Substitutions in a minibinder against Phytoplasma translation initiation factor IF-3

Target sequence: MIKNKKVSANVNLNILYNEDIPNGKYLIIDEKGNKIGVFDKKECLRIAEEKEIDILLVNSSSVPMIARLTDYSKYRYNQQKKNREMKKKQKNINVKEIRIGPNIGLNDFNIKVKNIQKFLSQDDKVKIIMRFRGRMIIHHKLGLEVLKKIITELRHISYTEMEPKLVGNQIIIILLPNKLKKISE

Starting binder: SNLSPEEREEKVRKALKGTLKGLEHNSGFLEEVEELGDIDIDKIQFVFEMMRDNVIAFRIIVQ

Predicted structure:
């Protein structure tokens, strides 16, 4: 489950490496896919230091866990450089999550649309989630109508890359701010 | 190598479960990249390499 929080324009992989890997036994694989061996964390770190290379966590759900010996510094440097450049040009680009029920009344609908507009004006992406519980799934067409209305009403300041579709018991759409469009008065 | 058929099947099931969880975690990064439009070929390639590692590790573990 992806954590609902502020996300920069640059997705961070959050890969654990070196001292940050959890304790336990690891199957170590090199960059070419060759097995190095099975070692505990302490030995893994020693091997990485001896070879002057990094050890990265690949899979913590396996027994043994999986790690790779590889040079991670180039990726880390490029990520930091890219993040600095984004900071200078664009700040506070976030994905805002808004939940809308299929039974939403007119007053609540207007409030939600107003909030979506606010987020889009701040250059944020808006993720809209409509969840159906129990019997409500038979009303999924009404839910699609609500979402299509939102898309149409906000088309002057946003666009979507995909049509709303029911997947399982929910519909998810993402509205993106339209960089080329200006709100003129 | 002295595993009963039942023990070997359980070993494979356990390894597969761990591998699937690892692949699911890795693919989550790619889904987020696609959803948010943060297209970075080096980042995408790095995630695919991690997924390759998971497959290699599965083969090693079940041998």
């Amino acid at each position: 489950m992806i954590k609902n929080k502020k996300v920069s324009a640059n997705v961070n992989l959050n890969i654990l490496y070196n001292e940050d890997i959890p304790n336990g036994k690891y199957l170590i694989i090199d960059e070419k896919g060759n097995k190095i061996g099975v070692f505990d964390k302490k030995e893994c770190l020693r091997i990485a230091e001896e070879k002057e290379i990094d050890i990265l966590l690949v899979n913590s759900s396996s027994v043994p866990m999986i790690a790779r010996l590889t040079d991670y510094s180039k990726y880390r440097y490029n990520q930091q450089k890219k993040n600095r450049e984004m900071k200078k040009k664009q700040k506070n680009i976030n994905v805002k999550e808004i939940r809308i029920g299929p039974n939403i009344g007119l007053n609540d609908f207007n409030i939600k649309v107003k909030n979506i507009q606010k987020f889009l004006s701040q250059d944020d992406k808006v993720k809209i989630i409509m969840r159906f519980r129990g019997r409500m799934i038979i009303h999924h067409k009404l839910g699609l109508e609500v979402l299509k209305k939102i898309i149409t009403e906000l088309r002057h300041i946003s666009y979507t890359e995909m049509e709303p579709k029911l997947v399982g018991n929910q519909i998810i759409i993402i509205l993106l701010p339209n960089k080329l469009k200006k709100i003129s008065e | 190598s002295n595993l009963s058929p039942e023990e070997r099947e359980e070993k494979v099931r356990k390894a597969l479960k761990g591998t699937l969880k690892g692949l699911e975690h890795n693919s989550g990064f790619l889904e987020e990249v696609e959803e948010l439009g943060d297209i970075d070929i080096d980042k995408i390639q790095f995630v695919f390499e991690m997924m390759r590692d998971n497959v290699i590790a599965f083969r090693i573990i079940v041998q």

All structures and binding outcomes here are computed predictions, not measurements.

What happens when the starting binder, the first reference, takes E35Y and M50W? Glu35 has no steady target contact, while Met50 rests against target Ile15 and Val58. By the model, this variant is far less likely to bind. It has no reliable placement on the target. Tryptophan may be too bulky for the methionine's site, but either substitution could be responsible.

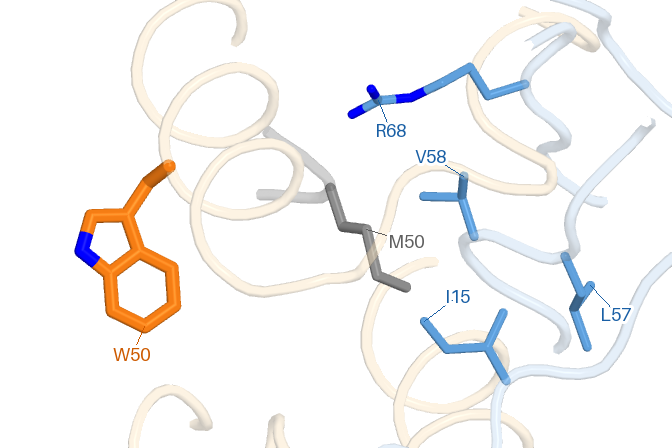
M50W on the reference pose near target Ile15, Leu57, Val58 and Arg68, with the old side chain gray, the new one orange and target residues blue. These views use one predicted model apiece and draw its polar contacts as dashes; the text follows the consensus of the predictions, so the two can differ.

What does E9A do, given that Glu9, in the binder's first helix, makes no lasting target contact? Binding becomes far less likely in the model. The complex is no longer confidently predicted, which the contacts do not explain.

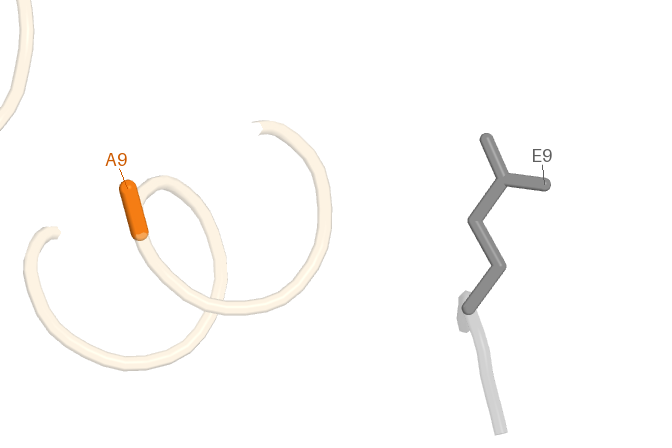
E9A on the reference pose, with no target residue close enough to draw.

How does H25Q fare, replacing another first-helix residue without a steady target partner? Predicted binding is about as likely as before. Gln25 finds no partner either, although binder Asp40 now packs against target Lys82. The reference keeps histidine.

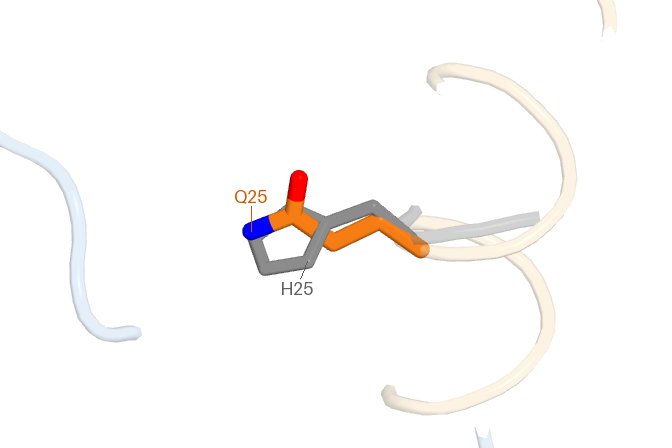
H25Q with the old binder laid onto the new pose and no target residue nearby.

What follows from E49W with N54R? In the binder's second helix, Glu49 forms a salt bridge with target Arg68, and Asn54 lies against and hydrogen-bonds to target Asn59. The model finds this variant much less likely to bind and cannot settle on a pose. Tryptophan cannot keep the salt bridge, and arginine may be too long for the Asn59 contact, but their effects cannot be separated.

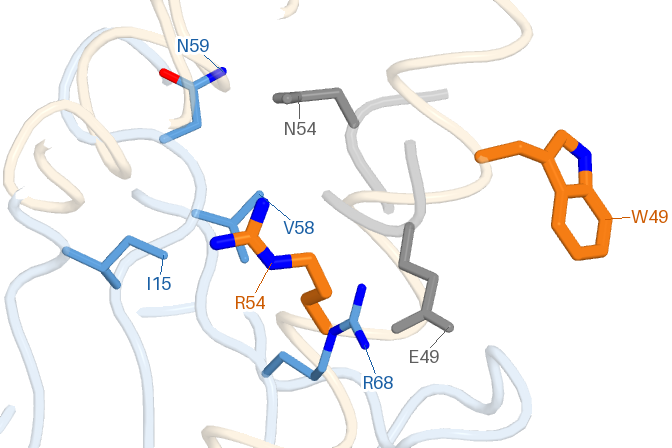
E49W and N54R on the reference pose, with target Ile15, Val58, Asn59 and Arg68.

What about E35R with A57I? Glu35 has no regular target partner, whereas Ala57 sits against target Ile66. The predicted chance of binding falls sharply, and no dependable pose remains. Isoleucine might crowd a close fit, though the charge reversal at position 35 could also matter.

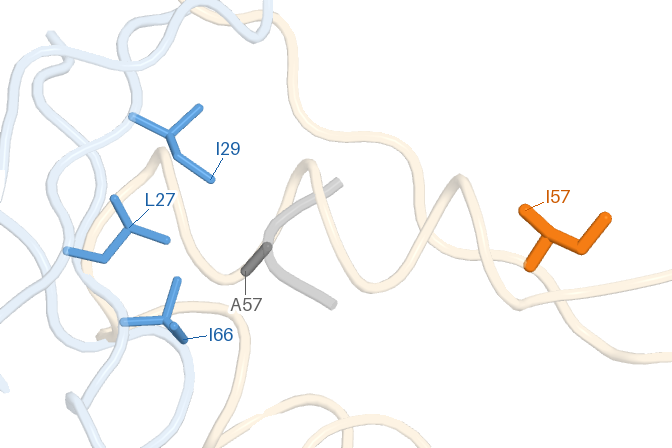
A57I on the reference pose, with target Leu27, Ile29 and Ile66.

How does the binder respond to T19L and M50I? Thr19 only grazes target Asn59, and Met50 meets target Ile15 and Val58. It is far less likely to bind, by the model, and its placement becomes uncertain. Branched isoleucine may fit less well than flexible methionine, but T19L clouds that inference.

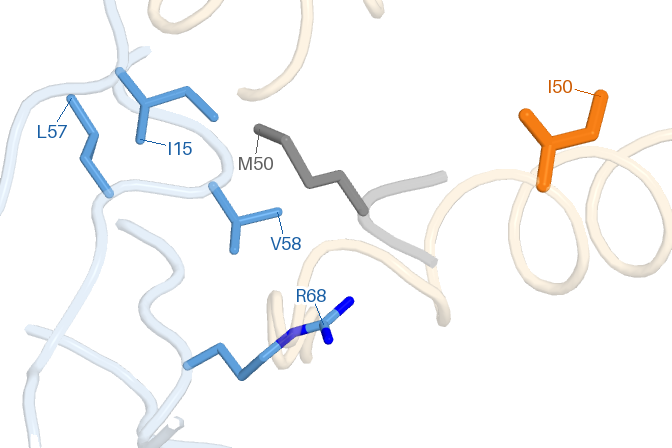
M50I on the reference pose, with target Ile15, Leu57, Val58 and Arg68.

What comes of F29K with E32A? In the first helix, Phe29 leans on target Leu13 and Glu32 on target Val11. This variant is more likely to bind, by the model, and becomes the reference. Lys29 still packs against Leu13 and adds a hydrogen bond to its backbone, while Ala32 just brushes Val11. Elsewhere, target Ile29 trades binder Ile56 for Asp53, and binder Ile61 gains target Leu27. Lysine plausibly suits this loop by offering both a hydrocarbon stem and a hydrogen-bond donor, though neither substitution is tested alone.

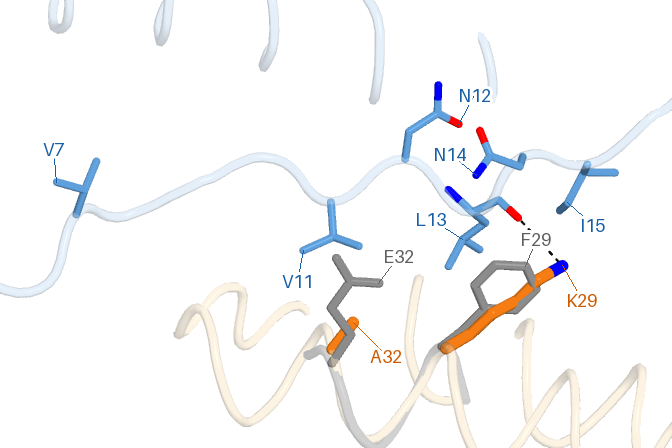
F29K and E32A beside target Val11, Asn12, Leu13 and Asn14.

What does H25Q do in this new reference, where His25 still lacks a steady target contact? Now the model rates binding far less likely and gives no trustworthy pose. The contacts offer no explanation. A substitution's effect may depend on its background, or the prediction itself may be fragile.

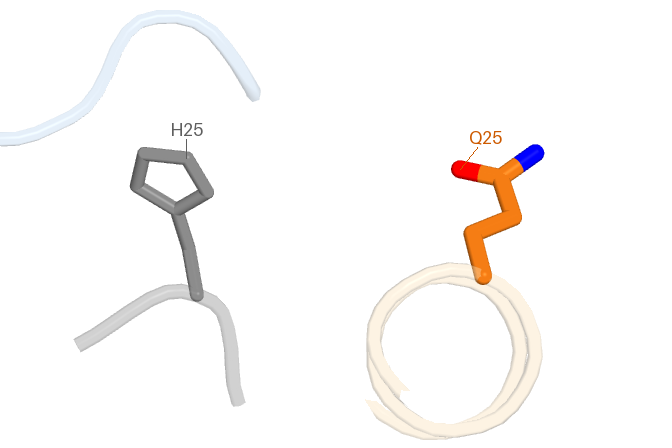
H25Q on the reference pose, with no target residue within drawing range.

How does I56K fare, when Ile56 lies against target Gly33? The variant is much less likely to bind in the model, with no convincing placement. Glycine exposes the target's backbone, and a compact nonpolar side chain may cover it better than a long, charged one.

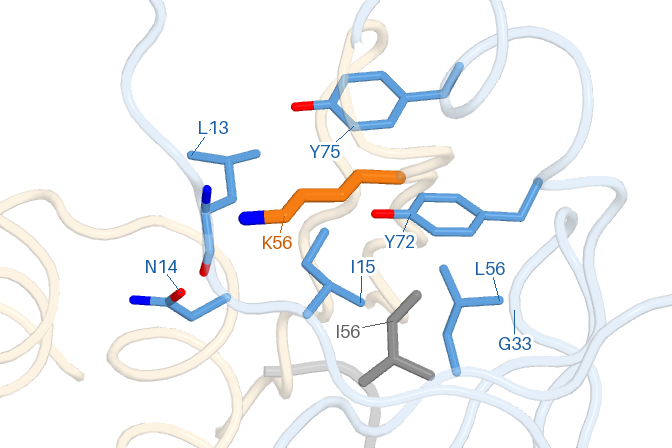
I56K on the reference pose, with target residues including Leu13, Ile15, Gly33 and Tyr72.

What is the effect of I60L, where Ile60 contacts target Leu27 and Lys35? The modelled likelihood of binding is essentially unchanged. Leu60 keeps both partners, suggesting that nonpolar bulk matters more here than the exact branching. Isoleucine stays in the reference.

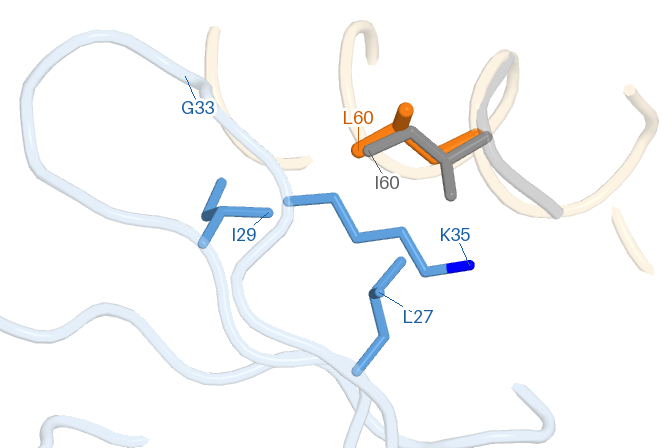
I60L with target Leu27, Ile29, Gly33 and Lys35.

What happens with M50G, which removes the side chain lying against target Ile15 and Val58? By the model, binding is far less likely, and no clear pose emerges. Glycine probably leaves that hydrophobic patch uncovered and may loosen the helix. This single substitution shows that the prediction is sensitive to position 50 itself.

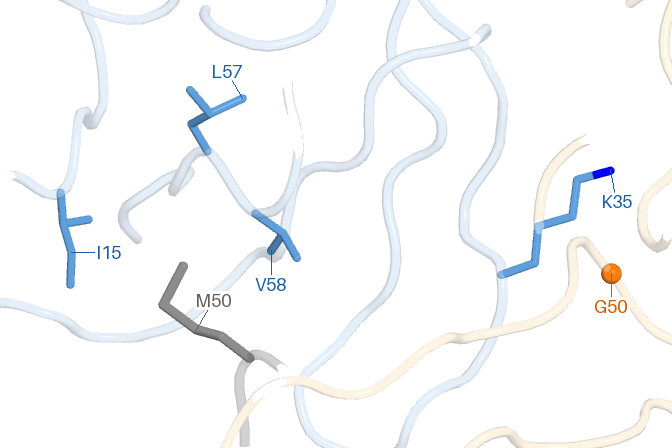
M50G on the reference pose, with target Ile15, Lys35, Leu57 and Val58.

Where do A57I and I61Q lead? Ala57 touches target Ile66, and Ile61 covers target Leu27 and Pro64. The pair makes binding much less likely in the model, leaving the pose unresolved. Crowding at position 57 or a polar amide on a nonpolar surface could each account for it.

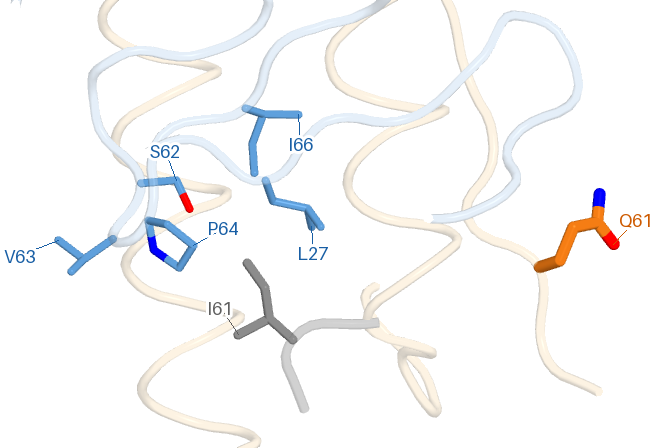
I61Q on the reference pose, with target Leu27, Val63, Pro64 and Ile66.

What about D53W with A57V? Asp53 packs against target Ile29 and Val58 and forms a salt bridge with target Arg68, while Ala57 meets target Ile66. The model judges the variant far less likely to bind and cannot place it reliably. Losing the charge pair is a plausible cause, as is added bulk at either position.

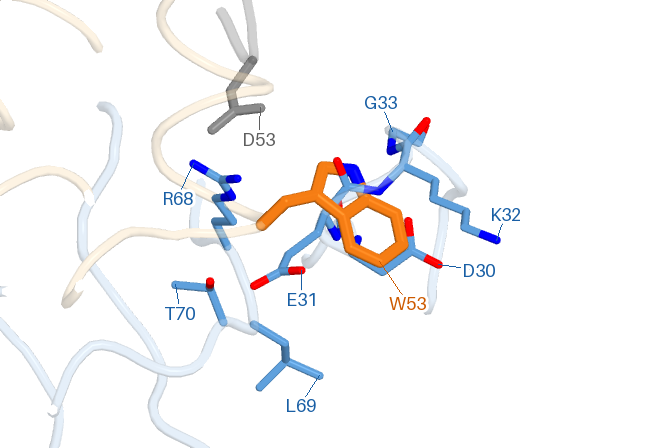
D53W on the reference pose, with target residues including Glu31, Gly33 and Arg68.

How do V47E and M50I fare together? Val47 contacts target Leu13, and Met50 contacts target Ile15 and Val58. The predicted chance of binding drops steeply, without a credible pose. Glutamate would put a charge against a hydrophobic side chain, and isoleucine may fit poorly, so the cause remains open.

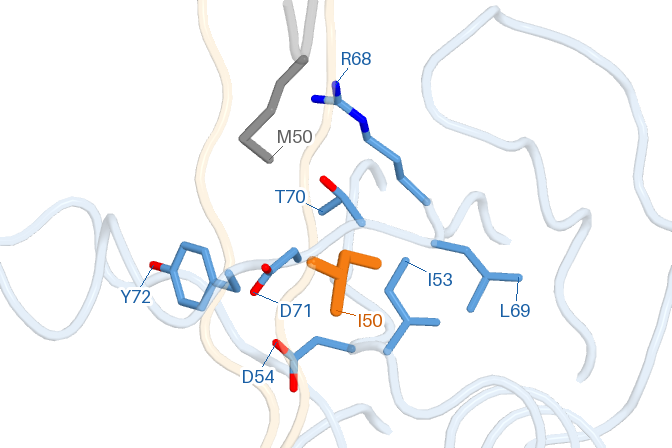
M50I on the reference pose, with target residues including Asp54, Arg68 and Tyr72.

What results from K43Y with I60D? Lys43 hydrogen-bonds to target Asn10, Gln79 and the Val11 backbone, packs against target Leu13, and lies near the like-charged target Lys82. Ile60 rests on target Leu27 and Lys35. This variant is far less likely to bind, by the model. The pose shifts, with Tyr43 hydrogen-bonding to the Leu13 backbone and leaning on Lys82, while Asp60 scarcely reaches its old partners. Binder Lys29 loses its hydrogen bond to Leu13, and binder Val33 and Leu36 leave Val11. The new contacts apparently cannot repay the lost polar network and nonpolar packing, although neither substitution can be singled out.

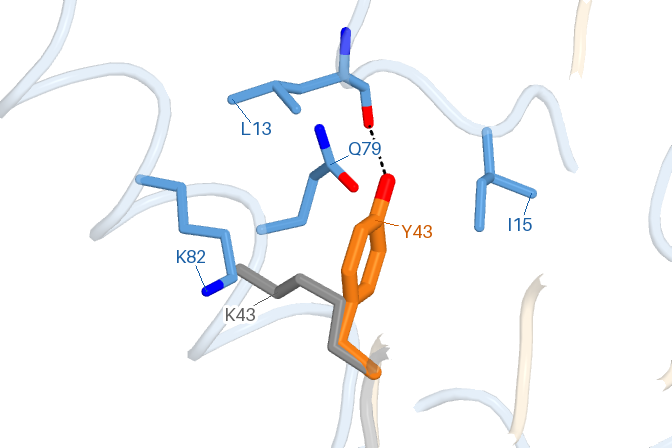
K43Y with the old binder laid onto the new pose, beside target Leu13, Ile15, Gln79 and Lys82.

What does K21N do, where Lys21 lies against target Ser61? The model finds binding about equally likely. Asn21 keeps that contact, while binder Asn54 loses its packing against target Asn59. The positive charge seems dispensable here, but the reference retains lysine.

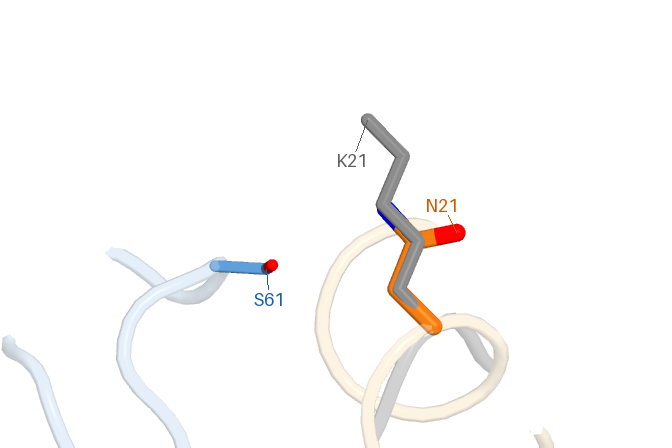
K21N beside target Ser61.

What is the effect of L36A, where Leu36 packs against target Val11 at the end of the binder's first helix? Binding is more likely, by the model, and this variant becomes the reference. Ala36 only lightly touches target Val7, Ala9 and Val11. A smaller side chain may give this loop room to settle, though the contacts alone do not explain the gain.

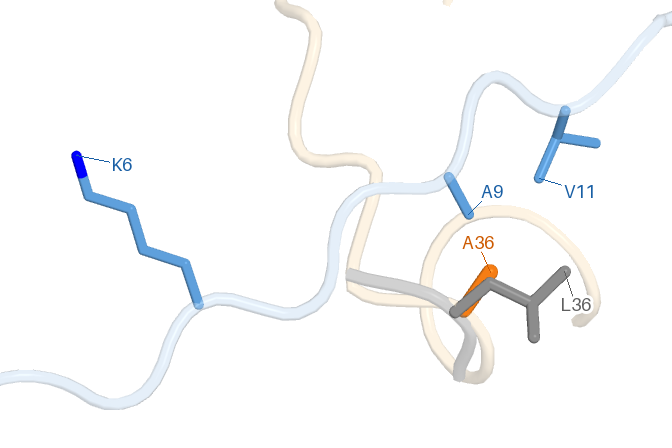
L36A with target Lys6, Ala9 and Val11.

The best design overall carries F29K, E32A and L36A. It has a confidently predicted interface and is more likely to bind than the starting binder, by the model.

Final binder: SNLSPEEREEKVRKALKGTLKGLEHNSGKLEAVEEAGDIDIDKIQFVFEMMRDNVIAFRIIVQ

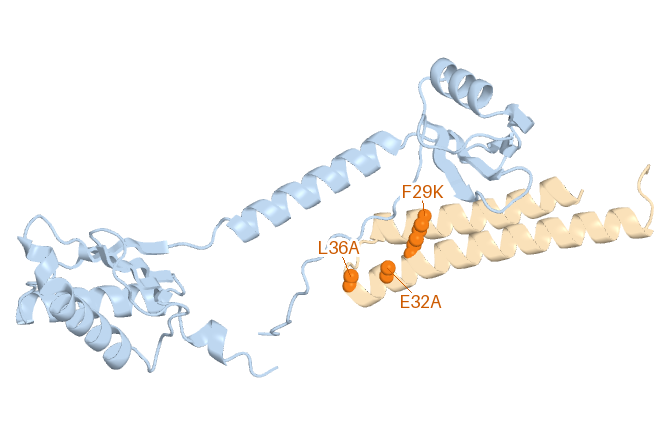
The final complex, with the target pale blue, the binder pale orange and the substituted side chains as orange spheres.

The predictions favor a second helix that lays nonpolar side chains across the target: Phe46 on Ile15, Leu56 and Tyr72, Val47 on Leu13, Met50 on Ile15 and Val58, Ile56 on Gly33, Ala57 on Ile66, and Ile60 and Ile61 around Leu27. Leucine serves about as well at position 60. Polar contacts accompany this packing, with binder Glu49 and Asp53 pairing with target Arg68, binder Asn54 bonding to target Asn59, and binder Asp38 and Asp40 pairing with target Lys82. Along the target loop from Val7 to Leu13, the model favors lysines at binder positions 29 and 43 that reach the backbone, with small alanines at 32 and 36.

Among interface substitutions, the clearest to avoid are glycine at 50 and lysine at 56. Other replacements of Met50, larger residues at 57, loss of the acids at 49 or 53, and polar residues at 47, 60 or 61 are disfavored only in paired substitutions, so those warnings are less certain. Even positions without target contacts, such as 9 and 25, cannot be assumed free to change.